Mutations in a minibinder against a bacterial Mrr-like N-terminal domain protein

The target was a bacterial restriction system protein Mrr-like N-terminal domain-containing protein.

Target sequence: MTIPDYQTFMLPFLRILGDEKEHTLKEIYEKLANLFELTDEEREELLPSGPIKYKNRISWAQTYLKKAGLLESAGRGKFYITQRGIDVLNEHPDKIDVNYLERYKEFQEFHGTDNSSSQNEDDYSLPRSIETNLSPEENLYKSYQDVRKGLI

Starting binder sequence: NPLTETERGVAEFDRAADAILQGPIRGMRVAKRAGSRELMRQVQDEADRRHSALVDRYLAEADAEEAAQ

Backbone model:
Amino acid sequence: MTIPDYQTFMLPFLRILGDEKEHTLKEIYEKLANLFELTDEEREELLPSGPIKYKNRISWAQTYLKKAGLLESAGRGKFYITQRGIDVLNEHPDKIDVNYLERYKEFQEFHGTDNSSSQNEDDYSLPRSIETNLSPEENLYKSYQDVRKGLI
Amino acid sequence: NPLTETERGVAEFDRAADAILQGPIRGMRVAKRAGSRELMRQVQDEADRRHSALVDRYLAEADAEEAAQ
């Protein structure tokens, strides 16, 4: 009795677009809620941050699929599958997740890959934190502030 | 102007999403390496809040455009 995570929504989302027609996000919310048999309670469940949970997770799936080039916006809240998306469906994958999407350069540029061990600039690595004379608690707080700067 | 209003609206959403979401995604990687469950929760909550606000704005703009026709 749990709402699927956003990665679980990716393949079913893309399959709905397989008719190569324009679709809206509102339409996809309803179709995926029905496909996964979400209860009325699950459809009303909120994230701790406030948004409706299942809609938020489906919307993250859309964003990631779009950045990977598997769908494209047509404006006015409409979008459609790309040829790359069609090629993915024709491969009959068991799932689409972040690891799958890392195959696409556009997604790597958006997501920032951890697969590149040679990239270390602007990384917020804890062992390379700012001061060696800080207590463990102070170093954790500093790392938290660095994350918040990246969020703002 | 080679872009229609619809194409311009899509481009604006994409730029806003990139500008706002890149930081939270990087922050989740930092929090994961640090092994901090609390930091992960805070970063995820902020990312979800920002993302839903972008989506809500995009959908509201689409509804307003449709109603104006």
């Amino acid at each position: 009795m749990t709402i699927p995570d956003y990665q679980t929504f990716m393949l079913p989302f893309l399959r709905i677009l397989g008719d190569e027609k324009e679709h809206t996000l509102k339409e996809i919310y309803e179709k995926l809620a029905n496909l996964f048999e979400l209860t009325d309670e699950e459809r009303e469940e909120l994230l701790p941050s406030g948004p409706i949970k299942y809609k938020n997770r489906i919307s993250w799936a859309q964003t990631y699929l779009k950045k990977a080039g598997l769908l494209e916006s047509a404006g006015r809240g409409k979008f459609y599958i790309t040829q790359r998306g069609i090629d993915v469906l024709n491969e009959h994958p068991d799932k689409i997740d972040v690891n799958y999407l890392e195959r696409y350069k556009e997604f790597q540029e958006f997501h920032g890959t951890d697969n590149s061990s040679s990239q270390n600039e602007d990384d917020y690595s804890l062992p390379r934190s700012i001061e060696t004379n800080l207590s463990p608690e102070e170093n954790l707080y500093k790392s938290y502030q660095d994350v918040r700067k990246g969020l703002i | 102007n080679p872009l229609t209003e619809t194409e311009r609206g899509v481009a604006e959403f994409d730029r806003a999403a990139d500008a706002i979401l890149q930081g939270p995604i990087r922050g989740m990687r930092v929090a994961k390496r640090a092994g901090s469950r609390e930091l992960m929760r805070q970063v995820q909550d902020e990312a979800d809040r920002r993302h839903s606000a972008l989506v809500d704005r995009y959908l509201a703009e689409a509804d307003a455009e449709e109603a104006a026709q």

All structures and binding calls here were predicted by computation, and none was measured.

The first mutant, D14S+E65K, was inferior to the starting design by the score. Binder D14, in helix 1, had formed a salt bridge with target K66, and E65, in helix 2, another with target R76. The model could not place the mutant reliably. Removing one negative charge and reversing another probably suited these basic partners poorly, though neither mutation could be blamed alone.

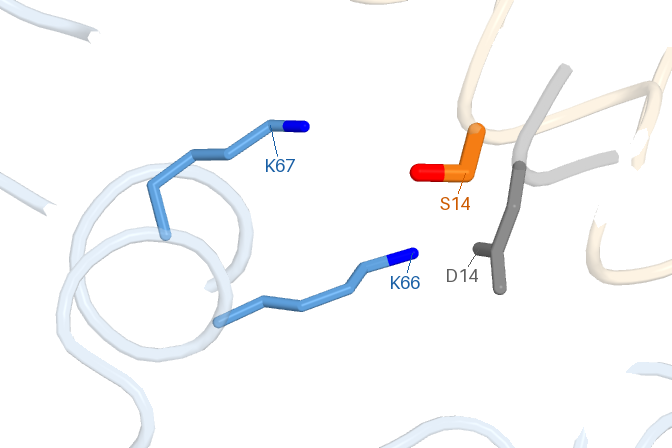
D14S beside target K66 and K67, with the old side chain gray, the new one orange and target residues blue. Dashes in these pictures mark polar contacts in a single prediction; the text goes by what most predictions agree on, which may be fewer bonds.

D14T alone was less likely to bind, by the model, and the starting design remained the baseline. Giving up the salt bridge to target K66 again left the binding position uncertain, which suggested that a neutral hydroxyl was a poor substitute for the carboxylate.

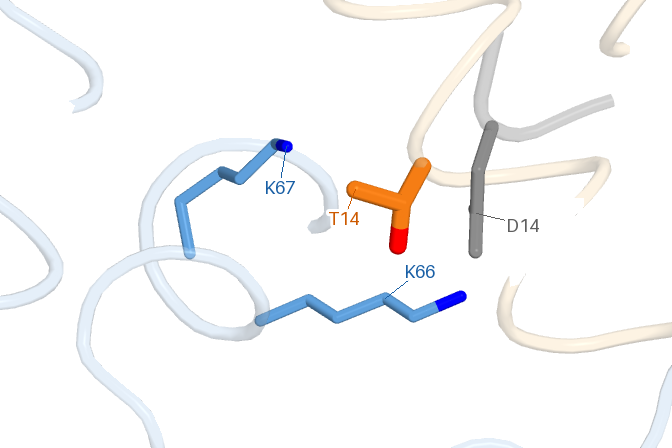
D14T with target K66 and K67.

By the score, S36D was superior, and it became the baseline. In the loop between the binder's helices, serine had only grazed target L140. Aspartate lay against target Y144, hydrogen-bonded to it and formed a salt bridge with target R148. Binder V30 also gained contact with target S143 and Y144, and binder A34 with Y144. The acid appeared to anchor this end of the binder to the target's helix.

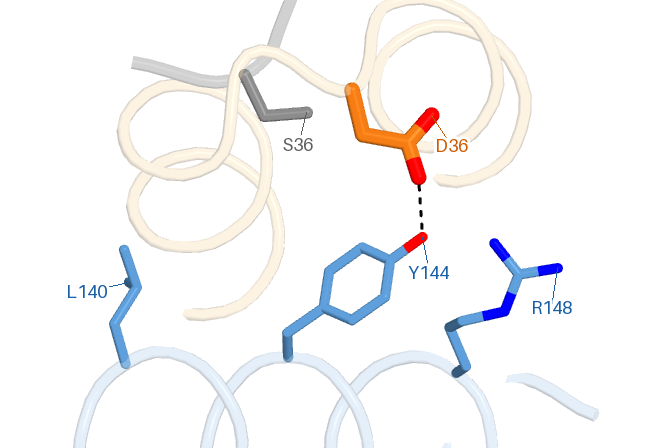
S36D with target L140, Y144 and R148.

D14T, now added to S36D, came out inferior by the score. Threonine hydrogen-bonded to target K66 in place of the salt bridge, but the binder shifted, separating its V10 from target S73 and its V30 from target V147. A hydrogen bond apparently held helix 1 less well than a charge pair.

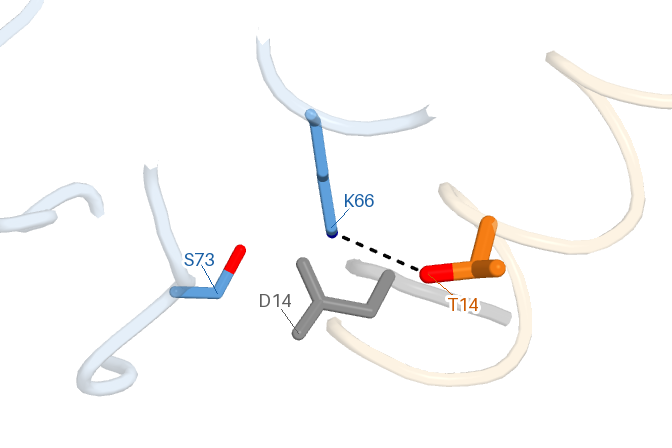
D14T with target K66 and S73.

The model rated S52A more likely to bind, and it joined S36D in the baseline. The helix 2 serine had touched target P51 and hydrogen-bonded to target N56, while alanine kept only the P51 contact. Binder D48 also lost its contacts with N56, and binder A62 loosened from target R76. These losses did not explain the gain, which may have reflected alanine's stronger helical preference or its nonpolar fit against proline.

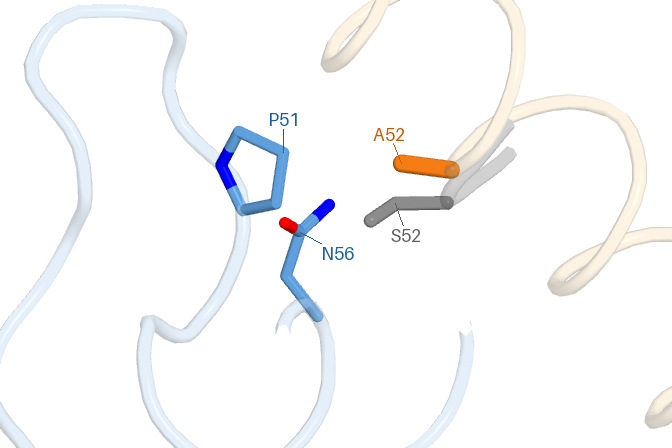
S52A with target P51 and N56.

D36S+E61G was far inferior by the score. It removed the binder's loop aspartate, which had engaged target Y144 and R148, along with a helix 2 glutamate that had just brushed target R76. No dependable complex emerged. The reversion undid an earlier gain, and glycine may also have weakened the helix.

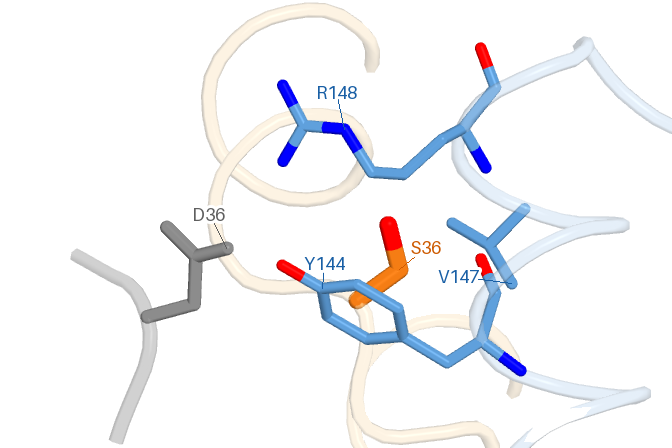
D36S, laid onto the earlier design's pose, with target Y144, V147 and R148.

F13Y made binding less likely, by the model. Either ring at this helix 1 position only skimmed target K66, so the added hydroxyl found no target partner. Binder D45 and D48 gained contact with target S49 and N56, respectively, while binder L21 lost target F110. That loss of nonpolar contact may have contributed.

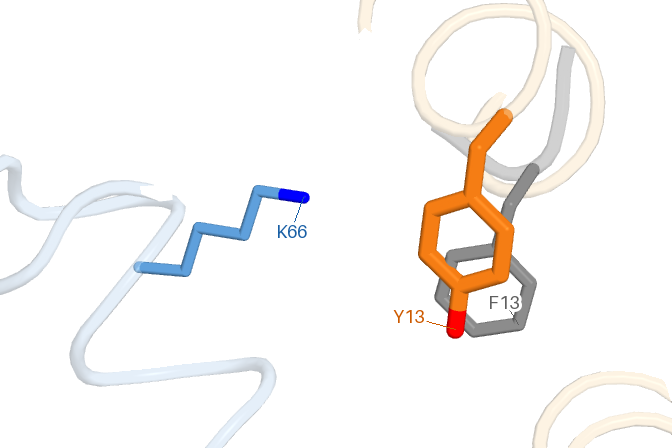
F13Y with target K66.

With Q42Y, the binder was much less likely to bind, by the model. The helix 2 glutamine had no consistent target contact in the baseline, whereas tyrosine hydrogen-bonded to target R148 and rested against it and target L151. However, binder V30 came away from target S143 and Y144, and binder R33 from target L140. The bulky ring may have made its own contacts by disturbing the fit along this target helix.

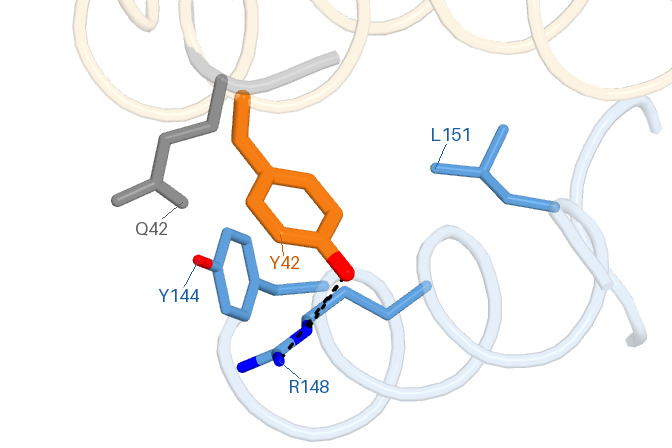
Q42Y with target Y144, R148 and L151.

The score put D45Q+A47F far below the baseline. In helix 2, binder D45 had been at the margin of target S49, and A47 had sat against target W60. The mutant's placement was unreliable. Phenylalanine may have been too large for the space beside the tryptophan, but its effect was not separated from the loss of charge at 45.

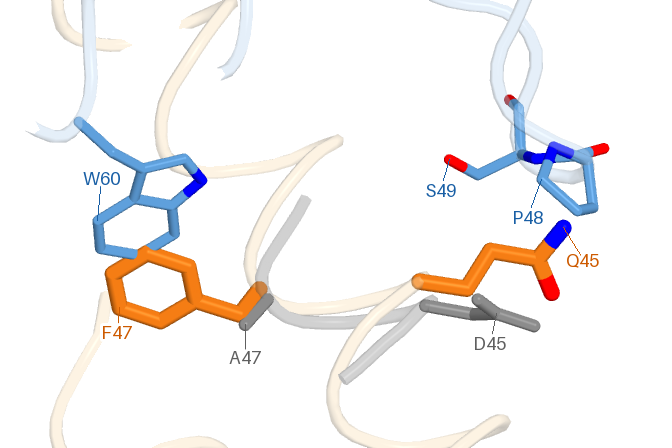
D45Q+A47F, laid onto the earlier design's pose, with target P48, S49 and W60.

R49H was inferior by the score. Arginine and histidine at this helix 2 position both made only glancing contact with target S49, so the contacts offered no explanation. Histidine's weaker helical preference was one possible cause.

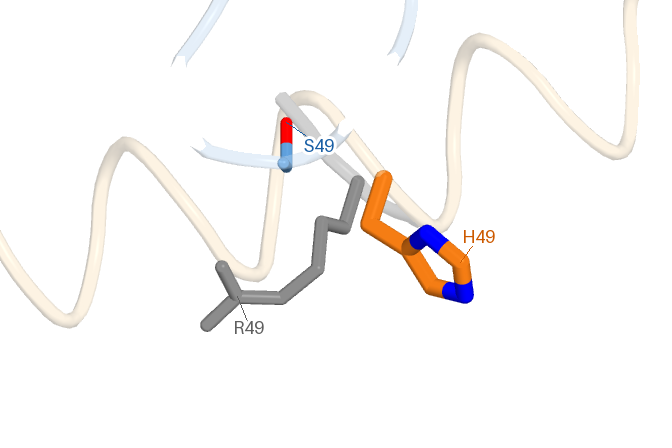
R49H with target S49.

For L21F+Y58R, the model made binding far less likely. Binder L21, in helix 1, had nestled against target W60 and F110, and Y58, in helix 2, had covered target G77. The mutant could not be docked with confidence. A rigid ring might have crowded the target's aromatics, or arginine might have been repelled by nearby target R76.

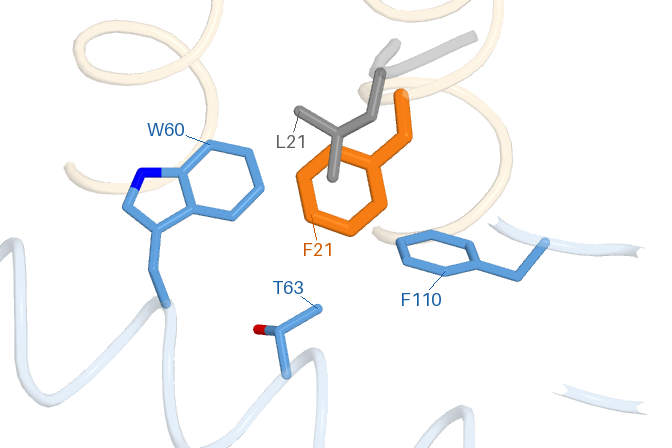
L21F with target W60, T63 and F110.

A62P also proved inferior by the score. Alanine had lightly touched target R76 and G77. Proline made fuller contact with R76, and binder D14 gained a backbone hydrogen bond with target K67. However, binder Y58 left G77, binder R29 left target T113, and binder D63 lost its salt bridge to target K26. Proline probably distorted the end of helix 2.

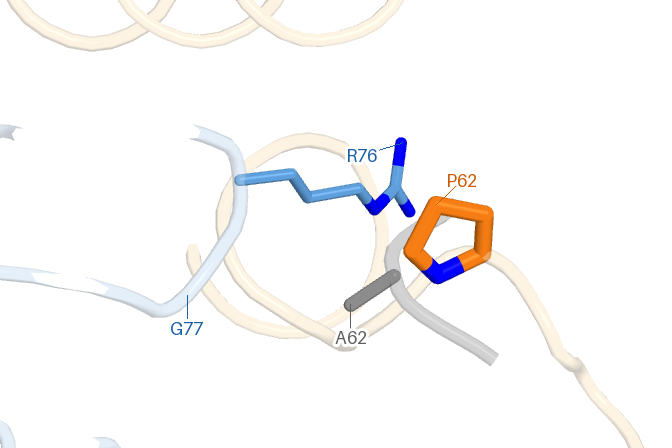
A62P with target R76 and G77.

E5I was far less likely to bind, by the model. Neither residue, early in helix 1, held a consistent target contact. Binder D48 regained target N56, while binder L21 and L59 lost target F110 and L25, respectively. The local contacts did not explain so large a drop, though the glutamate may have offered longer-range attraction to target R76.

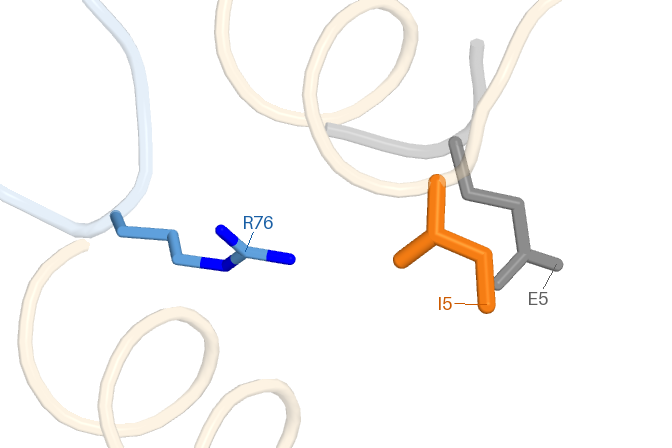
E5I with target R76.

R29Y+V30M, in helix 1, was about level with the baseline by the score and was not kept. Binder R29 had touched target T113 and formed a salt bridge with target D123, whereas tyrosine met target H111. Binder V30 had contacted target S143, Y144 and V147, but methionine merely grazed S143. As the binder shifted, its E5, I20 and L21 gained contacts with target R76, W60 and Y64, respectively, while its I25, R33 and H51 lost target H111, L140 and T63. Gains and losses seemed to cancel.

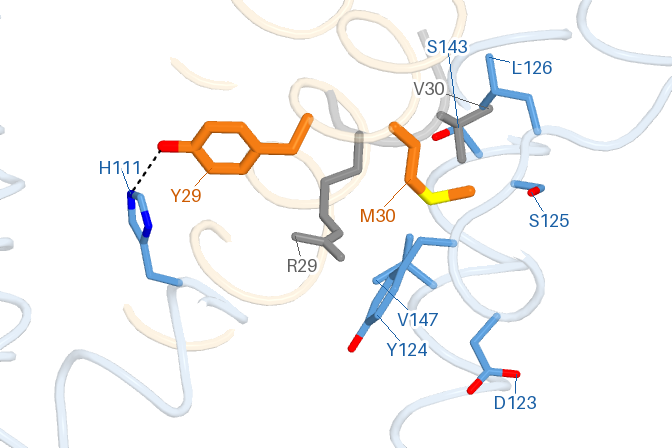
R29Y+V30M with target H111, D123, S143 and V147.

By the model, L21M was less likely to bind. Methionine preserved leucine's contacts with target W60 and F110, and binder A62 gained target R76, but binder R29 and H51 lost contact with target T113 and T63, respectively. Leucine's compact, branched shape may have seated the binder better than the flexible methionine.

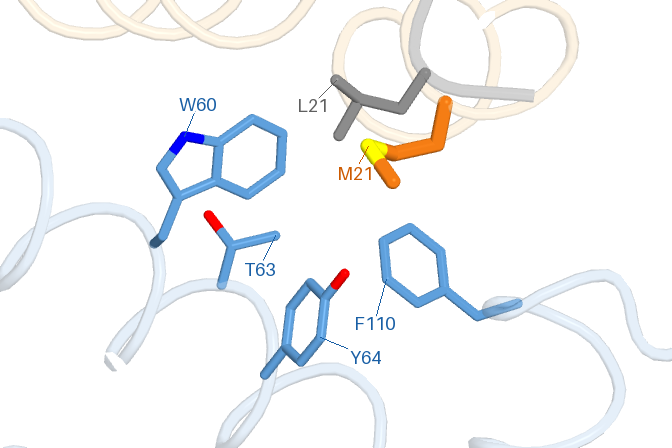
L21M with target W60, T63, Y64 and F110.

G27A was inferior to the baseline by the score. The helix 1 glycine had just reached target V147, and alanine made no lasting contact. Binder D48 regained target N56, but binder V30 lost target S143 and Y144, and binder R33 lost target L140, as with Q42Y. Even a methyl group may have disturbed the approach to this target helix.

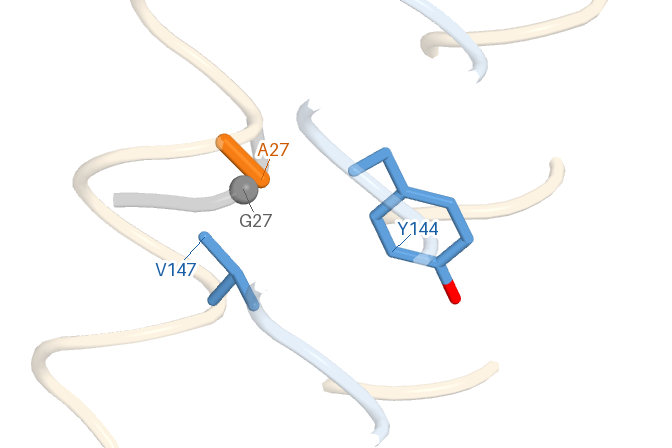
G27A with target Y144 and V147.

Q22R+P24Y was far more likely to bind, by the model, and became the baseline. Neither helix 1 position had held a consistent target contact in the previous baseline. Arginine now lay against target F110, despite the like charge of nearby target K67, while tyrosine only brushed target Y64. Binder I20, L21 and D45 gained target W60, Y64 and S49, respectively, and binder H51 lost some contact with target T63. Arginine can interact well with aromatic rings, and removing proline may have regularized the helix, but neither mutation was tested alone.

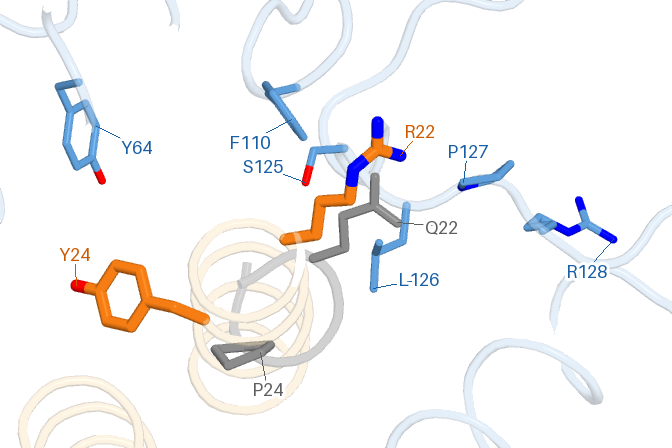
Q22R+P24Y with target Y64, F110 and S125 to R128.

The best design was therefore Q22R+P24Y+S36D+S52A, far superior to the start by the score and with a confidently predicted interface.

Final binder sequence: NPLTETERGVAEFDRAADAILRGYIRGMRVAKRAGDRELMRQVQDEADRRHAALVDRYLAEADAEEAAQ

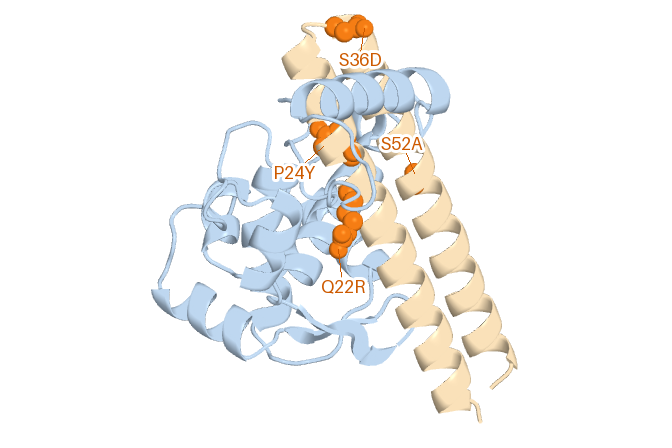
The final complex, with the target pale blue, the binder pale orange and side chains that differ from the start as orange spheres.

Overall, the predictions favored a nonpolar center flanked by acids. Binder I20, L21, I25 and A47 covered the aromatic patch of target W60, Y64, F110 and H111, with leucine preferred at 21 and the R22 and Y24 pair alongside. Aspartate was favored at binder 14 for target K66 and at 36 for target Y144 and R148, and alanine at 52 against target P51. Binder D18 and D63 paired with target K67 and K26, and binder E5, E61 and E65 with target R76, though of these only E5 was mutated alone. Binder D48 and H51, never mutated, hydrogen-bonded to target W60 and T63. The predictions argued against removing the acids at binder 5, 14 or 36, putting proline at 62, or adding bulk at 27 or 42, where larger residues loosened binder V30 from target S143 and Y144.